# Substitutions in a minibinder against a Paenibacillus YorD domain protein

Target, the bacteriophage SP-beta YorD domain-containing protein from Paenibacillus: MDEIINETESKPPQYYADFDDFGNIVAFYVDEIHGDSIPDTAIPITYGEWQMYLTDTSRYKLDGDTIREKTQEEIDEEIANRPPSPPRKPTETEILGEQLFDTQTELIQTKKENETLGRQLFDLQTDLMLKGVL

Starting design, a 93-residue minibinder: SKKMIAKIAFAEIEKGAKLLEKEKDEESLDILQEIIEENLDDLGKLSPELKENADKVLEFIKKALANYYDPRSDMIAANAKADYVILLLKRMQ

The predicted pose of the binder on its target:
């Protein structure tokens, strides 16, 4: 989301995704941070792909040489084969975190709407500047 | 002076970034967030661009922290976001 790093005249970072034997994402890497520690098996990805995969890493898999969304059947099979979670006794931090999560979910939706409006305003302002109105 | 204020601000931020590199956890992100927030006005006095970049880092820290607050947290995404915060700070310097 930081255009300065990924769209500037400086060299953009190179992102990578790594996978297990079942094709599930297990880690992400960046050349500038991880350097020679990046496994040879890691797949280079774009910044846009990196952003997309981070929204729900369990949604994607490696199929041959290509990263794709899992089908609904694949997702349903994973859920059906997943062992049941043990009951959790929430700590005070987890209770407060759950309350914060609910508030932040609503904030994220509002922020997404504001970002859309901001892009529309930026595009309009840029167009007006190019036409000499501003 | 502005040079001394800048040196103090960057030194504190660098300490926070090194802590995040080492720990990659909620506490290190919280500490870094507080450090950046406390120095934000001083960074703005140096450069409006620098304050803008620091504000963008703060926004991304909040996104990374949201992963730790989620009881169904995706730790792969949380670790990647922590790495991205470190990247942003390296490039800001």
């Amino acid at each position: 989301m930081d255009e300065i790093i990924n769209e500037t005249e400086s060299k953009p970072p190179q992102y990578y995704a790594d996978f297990d034997d079942f094709g599930n994402i297990v880690a992400f890497y960046v050349d500038e941070i991880h350097g020679d520690s990046i496994p040879d098996t890691a797949i280079p990805i774009t910044y846009g792909e990196w952003q997309m995969y981070l929204t729900d890493t369990s949604r994607y898999k490696l199929d041959g040489d290509t990263i794709r969304e899992k089908t609904q059947e694949e997702i349903d099979e994973e859920i059906a084969n997943r062992p049941p979670s043990p009951p959790r006794k929430p700590t005070e931090t987890e209770i407060l975190g759950e309350q914060l999560f609910d508030t932040q979910t609503e904030l994220i939706q509002t922020k997404k709407e504001n970002e859309t409006l901001g892009r529309q305003l930026f595009d309009l302002q840029t167009d007006l500047m190019l036409k000499g109105v501003l | 002076s502005k040079k001394m204020i800048a040196k103090i601000a960057f030194a504190e931020i660098e300490k926070g970034a090194k802590l995040l590199e080492k720990e990659k956890d909620e506490e290190s992100l919280d500490i870094l967030q507080e450090i950046i927030e406390e120095n934000l006005d001083d960074l703005g006095k140096l450069s409006p661009e620098l304050k803008e970049n620091a504000d963008k880092v703060l926004e991304f820290i909040k996104k990374a922290l949201a992963n730790y607050y989620d009881p169904r947290s995706d730790m792969i995404a949380a670790n990647a976001k922590a790495d991205y915060v470190i990247l942003l700070l390296k490039r800001m310097q």

The target site combined strand residues (Y15, V26, A27, F28, V30), helical residues (E32 to H34, and Y47, W50, L54 and T57) and adjoining loops. The starting binder met it mainly through helix 4. Binder I76, A77 and A80 covered the region around target F28 and L54, while binder L87 and R91 lay farther along, near target P13 and E32.

All structures and binding effects described here were computed with a model, not measured.

## Step 1: A80→L and L87→M

With A80→L and L87→M, both in helix 4, predicted affinity fell sharply. A80 had rested against target F28 and L54, and L87 against target I5, P13, E32 and I33. The variant could not be placed reliably. Leucine may have crowded a space suited to alanine, but the two effects were not separated.

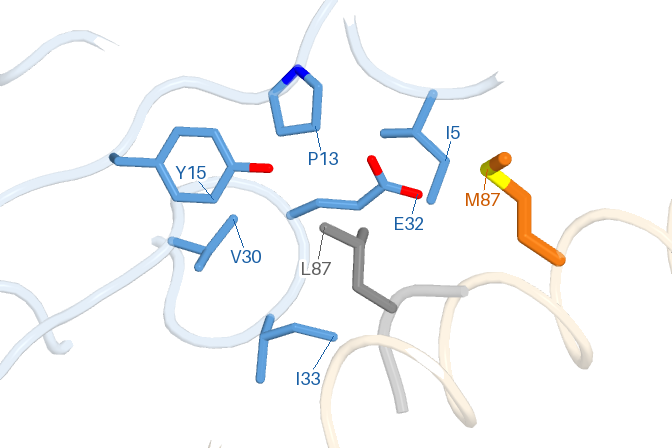
L87→M overlaid on the earlier pose, with the old side chain gray, the new one orange and target residues, including P13, E32 and I33, blue. Each close-up shows one of several predicted models, with close polar atoms joined by dashes; some don't hold up in repeat predictions, and the text doesn't count them.

## Step 2: E59→Q and P71→K

Pairing E59→Q in helix 3 with P71→K in the following loop caused a large predicted loss. E59 had made no consistent contact, and P71 had only grazed target R88, so the contacts do not explain why no dependable pose remained. Removing a rigid proline might have loosened the loop.

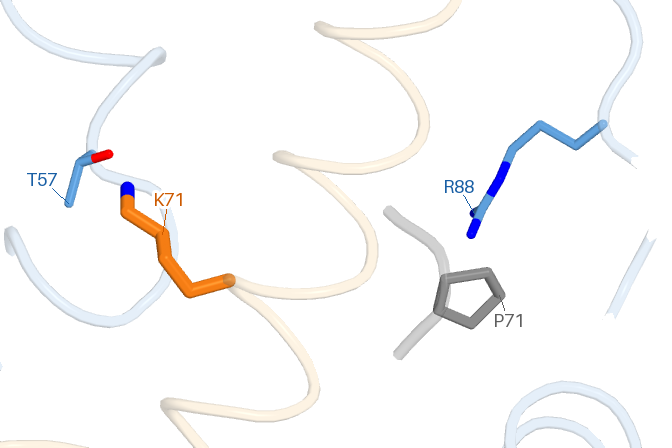
P71→K on the earlier pose, with target T57 and R88.

## Step 3: F60→I and L87→R

The modelled interface deteriorated severely after F60→I in helix 3 and L87→R in helix 4. F60 had no regular target partner, whereas L87 had occupied a largely nonpolar patch that included target P13 and I33. A charge may have been hard to accommodate there, although the variant gave no trustworthy pose to inspect.

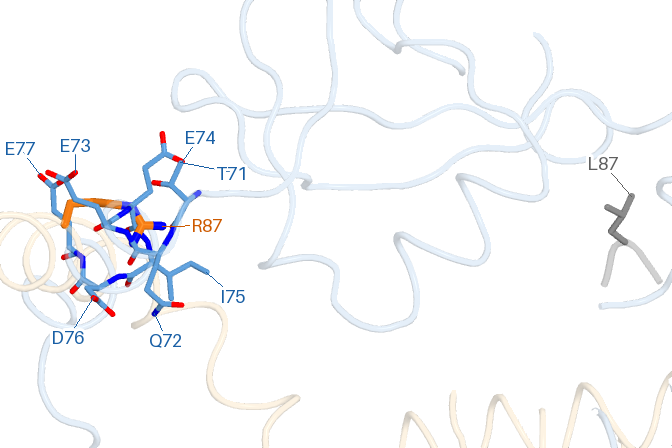
L87→R on the earlier pose, with target residues T71 to E77.

## Step 4: L88→I

Computed binding went down with L88→I in helix 4. Both side chains touched target I5, but the binder shifted and its R91 lost a hydrogen bond to target S10. Isoleucine branches closer to the backbone than leucine, which may have suited this helical position less well.

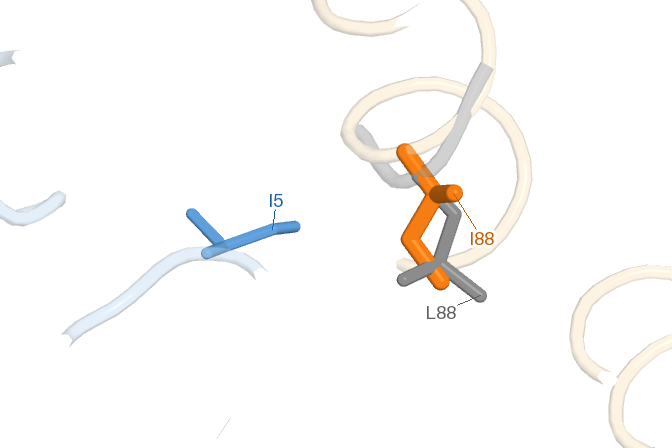
L88→I beside target I5, with the old binder overlaid on the new pose.

## Step 5: A80→E and R91→Y

The helix 4 substitutions A80→E and R91→Y made the modelled interaction much weaker. R91 had formed a salt bridge with target E32 and hydrogen bonds to target S10 and the K11 backbone. Glutamate at 80 would have brought a charge against the nonpolar target residues F28 and L54. The new pose was uncertain, and either change could have contributed.

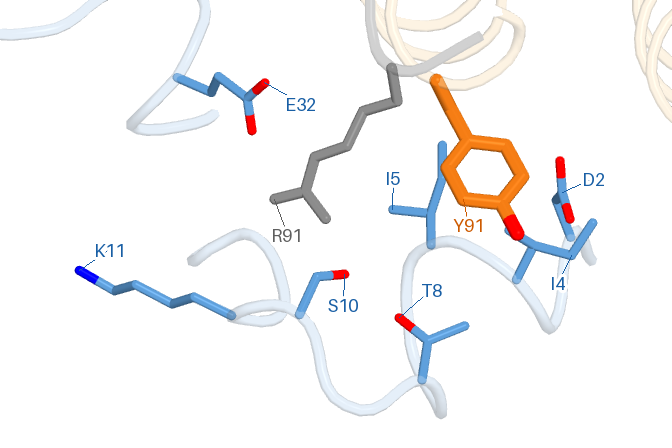
R91→Y on the earlier pose, near target I5, S10, K11 and E32.

## Step 6: I86→L

Predicted affinity rose with I86→L in helix 4, making this the best design so far. Leucine lay against target I33, as isoleucine had, while binder R91 lost its hydrogen bond to target S10. These contacts do not account for the gain, though leucine's greater preference for helices might. L86 was carried forward.

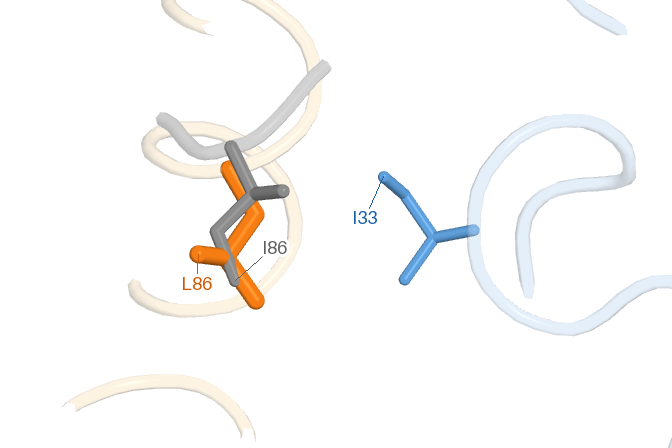
I86→L beside target I33.

## Step 7: L87→R

On its own, L87→R sent computed binding far down. Leucine had nestled against target P13, E32 and I33, and with arginine the model found no convincing arrangement. Despite the acidic target E32 nearby, this spot appeared to need nonpolar packing. The same substitution could therefore have been enough to cause the loss in step 3.

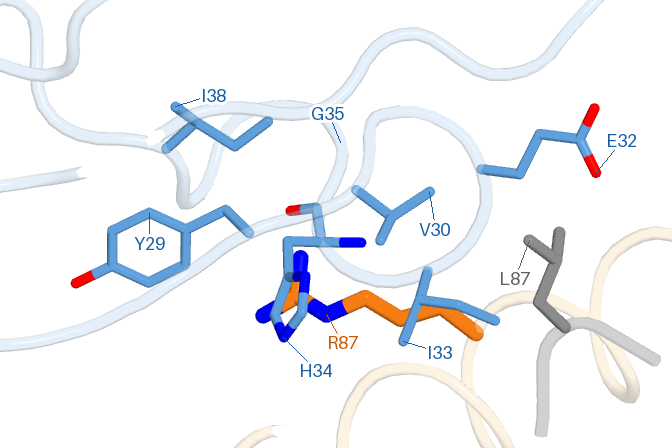
L87→R on the earlier pose, near target V30, E32, I33 and H34.

## Step 8: Y84→L

Y84→L in helix 4 weakened the modelled interaction. Tyrosine had touched the target aromatics Y15, Y47 and W50, while leucine reached only W50. Binder L88 picked up a contact with target M1, which did not compensate. The shorter, wholly nonpolar side chain probably spanned this aromatic cluster less well.

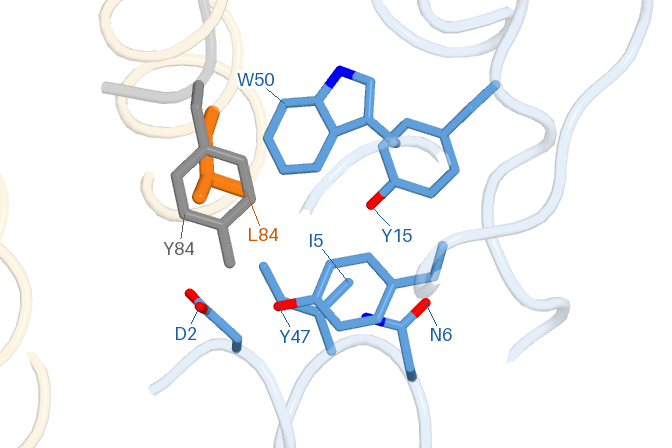
Y84→L with target Y15, Y47 and W50.

## Step 9: D74→R and I76→L

A large predicted loss followed D74→R in the loop and I76→L in helix 4. D74 had hydrogen-bonded to both the side chain and backbone of target T57, whereas arginine found no lasting partner. I76 had touched target I25 through F28 as well as T57, but leucine kept only V26.

The binder moved and made new contacts, including a hydrogen bond from its D70 to target S58. These apparently could not make up for disrupting two neighboring anchors, whose separate contributions remained unknown.

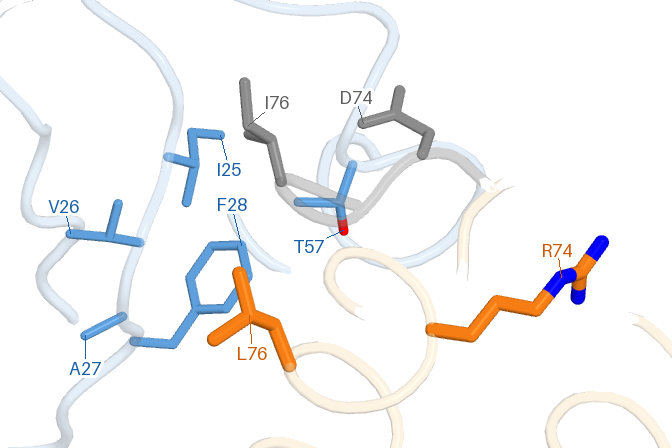
D74→R and I76→L with target I25 to F28 and T57, the old binder overlaid on the new pose.

## Step 10: D74→R and Y84→K

Predicted affinity dropped steeply when D74→R was combined with Y84→K. The pair removed the carboxylate that had bonded to target T57 and the ring that had met target Y15, Y47 and W50. No reliable pose emerged. Both variants containing R74 fared badly, which casts suspicion on it without isolating it.

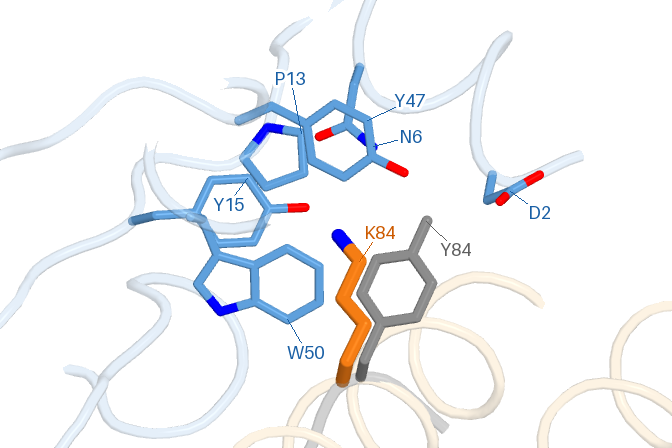
Y84→K on the earlier pose, near target Y15, Y47 and W50.

## Step 11: L88→I

Repeated in the design carrying L86, L88→I again lowered computed binding. Contact with target I5 persisted and the pose shifted. This time binder Y84 gained a hydrogen bond to the backbone of target D2, and binder R91 regained one to target S10. The loss of that S10 bond in step 4 thus cannot explain both results, leaving side-chain shape as a more plausible cause.

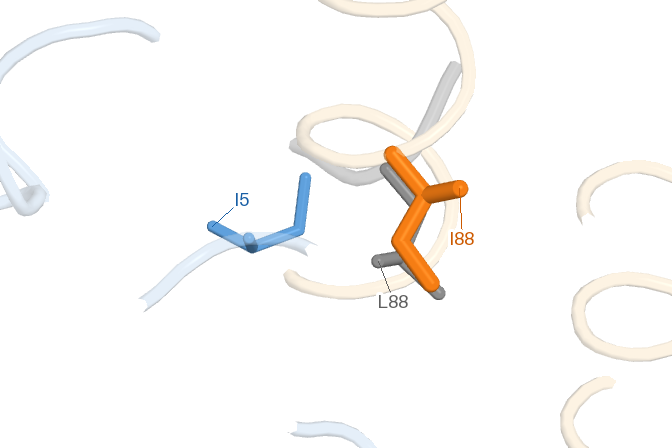
L88→I and target I5, with the old binder overlaid on the new pose.

## Step 12: K56→E

K56→E in helix 3 left predicted affinity about the same and was not kept. Neither residue held a consistent target contact in this background, which probably explains why reversing the charge mattered little. The binder shifted and its R91 lost contact with target I5, at no evident cost.

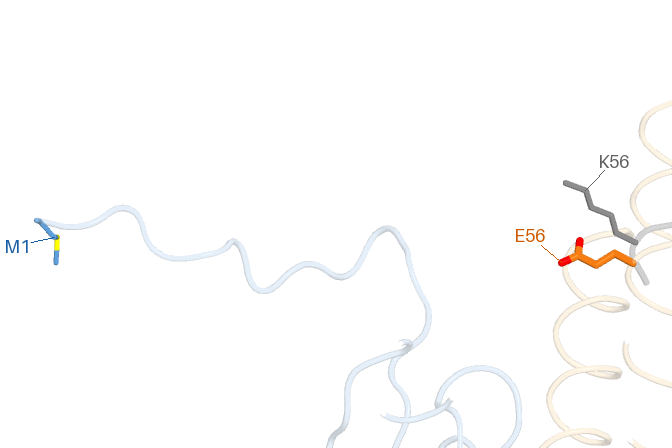
K56→E with target M1.

## Step 13: R91→Y

Computed binding was essentially unchanged by R91→Y, so arginine stayed. It had touched target I5 and P13, bonded to the K11 backbone and formed a salt bridge with E32. Tyrosine instead lay against target I5, E9 and E32, and hydrogen-bonded to E32.

Binder K90 took over the salt bridge and binder L88 reached target M1, possibly offsetting what was lost. This tolerance points to A80→E as the likelier problem in step 5, although the background differed.

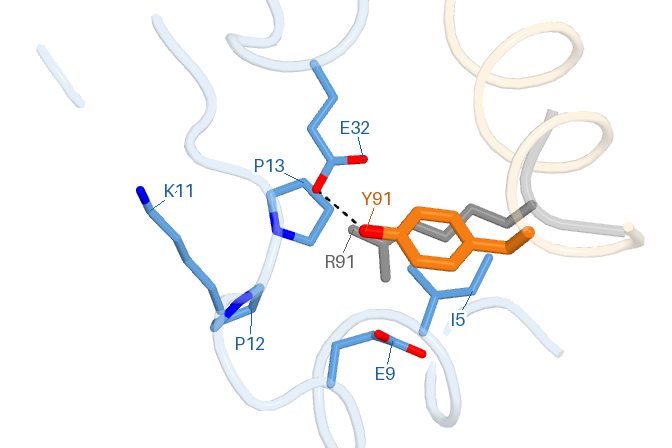
R91→Y among target I5, E9, K11, P13 and E32.

## Step 14: F60→M and A80→L

Together, F60→M and A80→L made the modelled interface deteriorate sharply. F60 had lacked a stable target contact, A80 had sat against target F28 and L54, and the variant's placement was unresolved. Every enlargement of residue 80 had now accompanied a large loss. That suggests a tight fit, though each came with a second substitution.

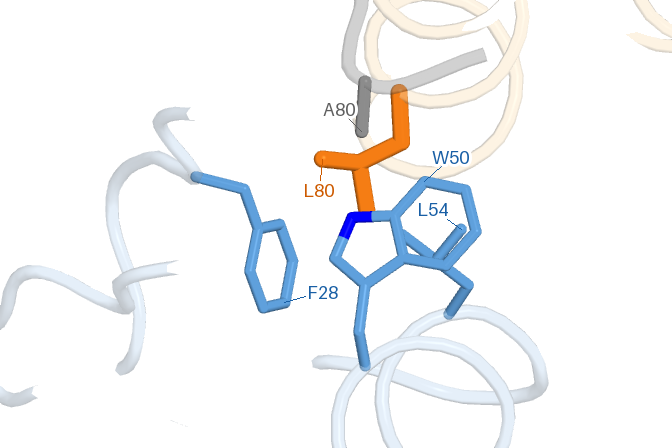
A80→L on the earlier pose, with target F28, W50 and L54.

## Step 15: P71→Y and I76→V

The modelled interaction became far weaker with P71→Y and I76→V. P71 had rested on target R88, and I76 on target I25 through F28 and T57. The model could not dock the variant with confidence. Valine may have underfilled the hydrophobic patch, or the loop may have depended on proline for its shape.

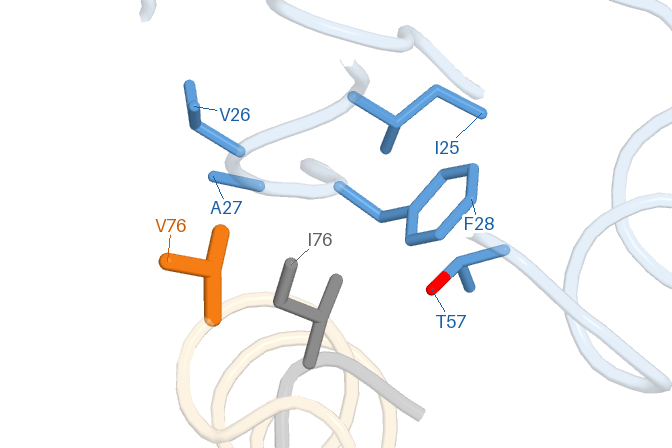
I76→V on the earlier pose, with target I25 to F28 and T57.

## Step 16: K81→Y

K81→Y in helix 4 brought a predicted gain and joined L86 in the best design so far. Lysine had only brushed target L54, whereas tyrosine packed against both W50 and L54. An aromatic ring probably covered this hydrophobic surface better than a flexible, charged chain. The gain came even though binder D74 lost its packing and side-chain hydrogen bond with target T57.

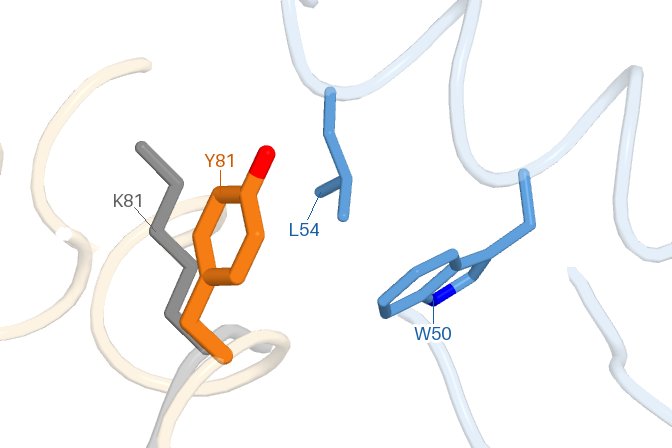
K81→Y beside target W50 and L54.

## Step 17: Y84→E

Predicted affinity held roughly level with Y84→E, and the best design so far stayed as it was. Glutamate gave up target Y47 but still touched Y15 and W50, adding a hydrogen bond to Y15. The pose shifted, and binder D74 recovered a hydrogen bond to target T57. Keeping hold of target Y15 may explain why glutamate was tolerated where leucine was not, although binder Y81 was now present too.

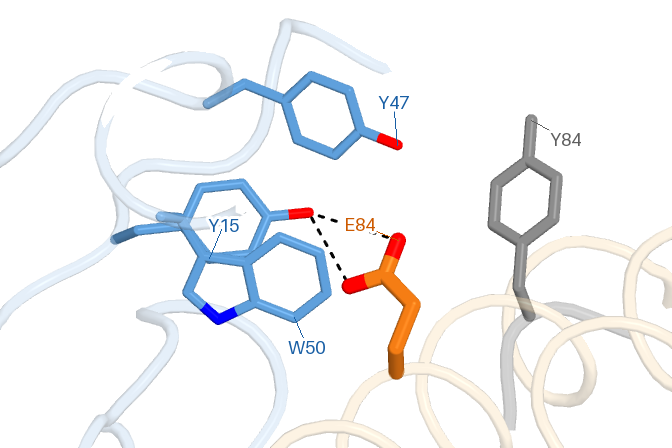
Y84→E with target Y15, Y47 and W50, the old binder overlaid on the new pose.

## Step 18: S73→G and Y84→E

The modelled interface improved when the loop substitution S73→G accompanied Y84→E, and both were carried forward. Serine's hydrogen bond to the backbone of target S58 disappeared, and glycine made no regular contact. E84 engaged target Y15 and W50 as in step 17. In the shifted pose, binder D74 packed against target T57 and bonded to both its backbone and side chain.

Since Y84→E alone was neutral, glycine appeared to make the difference, at least alongside E84. Its backbone freedom may have let the loop seat D74 better.

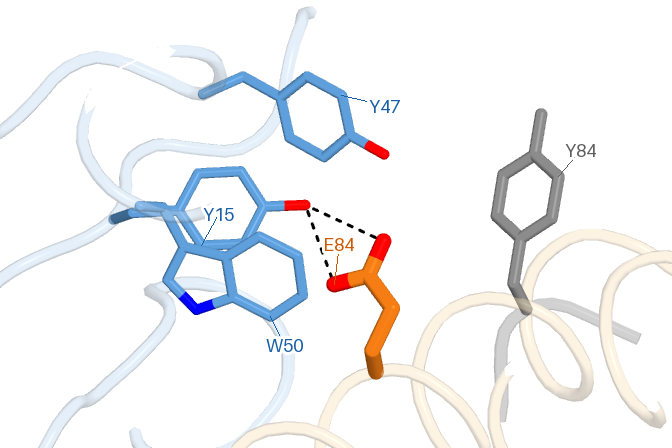
Y84→E near target Y15, Y47 and W50, the old binder overlaid on the new pose.

## Step 19: K90→Y

K90→Y in helix 4 made no appreciable difference to computed binding and was not retained. Lysine had skimmed target E32 and I33, while tyrosine settled against I33. Extra packing at this apparently peripheral position seemed to add little.

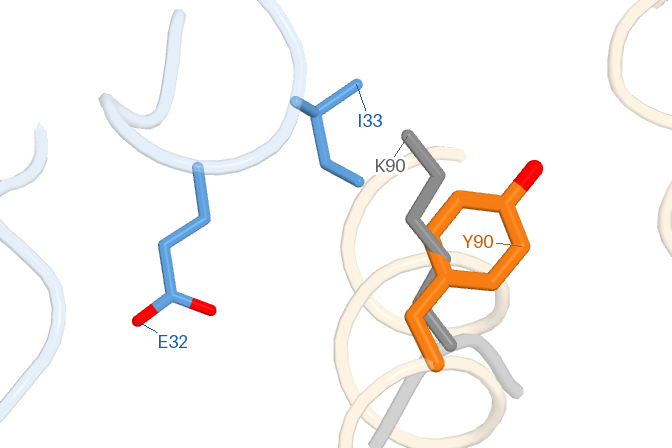
K90→Y beside target E32 and I33.

## The final design

The best design overall came from step 18 and carried S73→G, K81→Y, Y84→E and I86→L. Its predicted binding was far stronger than that of the starting design, and its interface was modelled with confidence.

Final sequence: SKKMIAKIAFAEIEKGAKLLEKEKDEESLDILQEIIEENLDDLGKLSPELKENADKVLEFIKKALANYYDPRGDMIAANAYADEVLLLLKRMQ

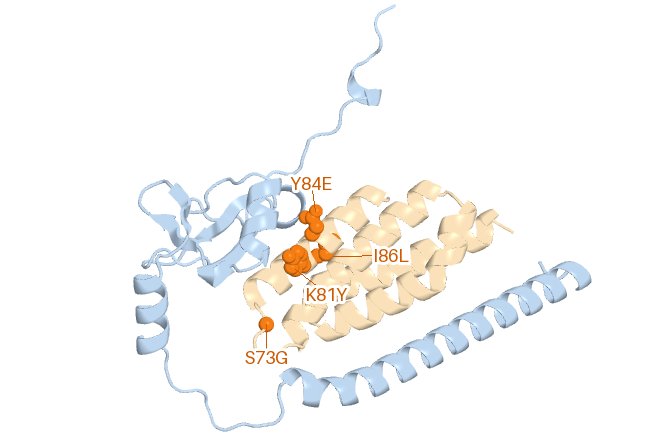
The final complex, with the target pale blue, the binder pale orange and side chains that differ from the start as orange spheres.

## What this target wants from a binder

The predictions favored a helix with a closely fitted nonpolar face. Binder I76 covered target I25, V26 and F28, the small A77 and A80 lay over the F28 and L54 region, and L87 met target P13, E32 and I33. Tyrosine at binder position 81 extended this face onto target W50 and L54, and binder F60 also reached W50 in the final model. Leucine was preferred to isoleucine at binder positions 86 and 88.

Around that face, the favored design placed polar partners: binder D74 for target T57, D83 (never varied) for target H34, E84 for target Y15, and R91 for target E32 and the K11 backbone. Glycine at binder position 73 helped in combination with E84. Tyrosine and glutamate both served at 84, while glutamate at 56 and tyrosine at 90 or 91 were tolerated without benefit.

The predictions argued most directly against arginine at binder position 87, leucine at 84 and isoleucine at 88. Enlarging binder A80 or replacing F60, P71, D74 or I76 also looked risky, but that evidence came only from paired substitutions.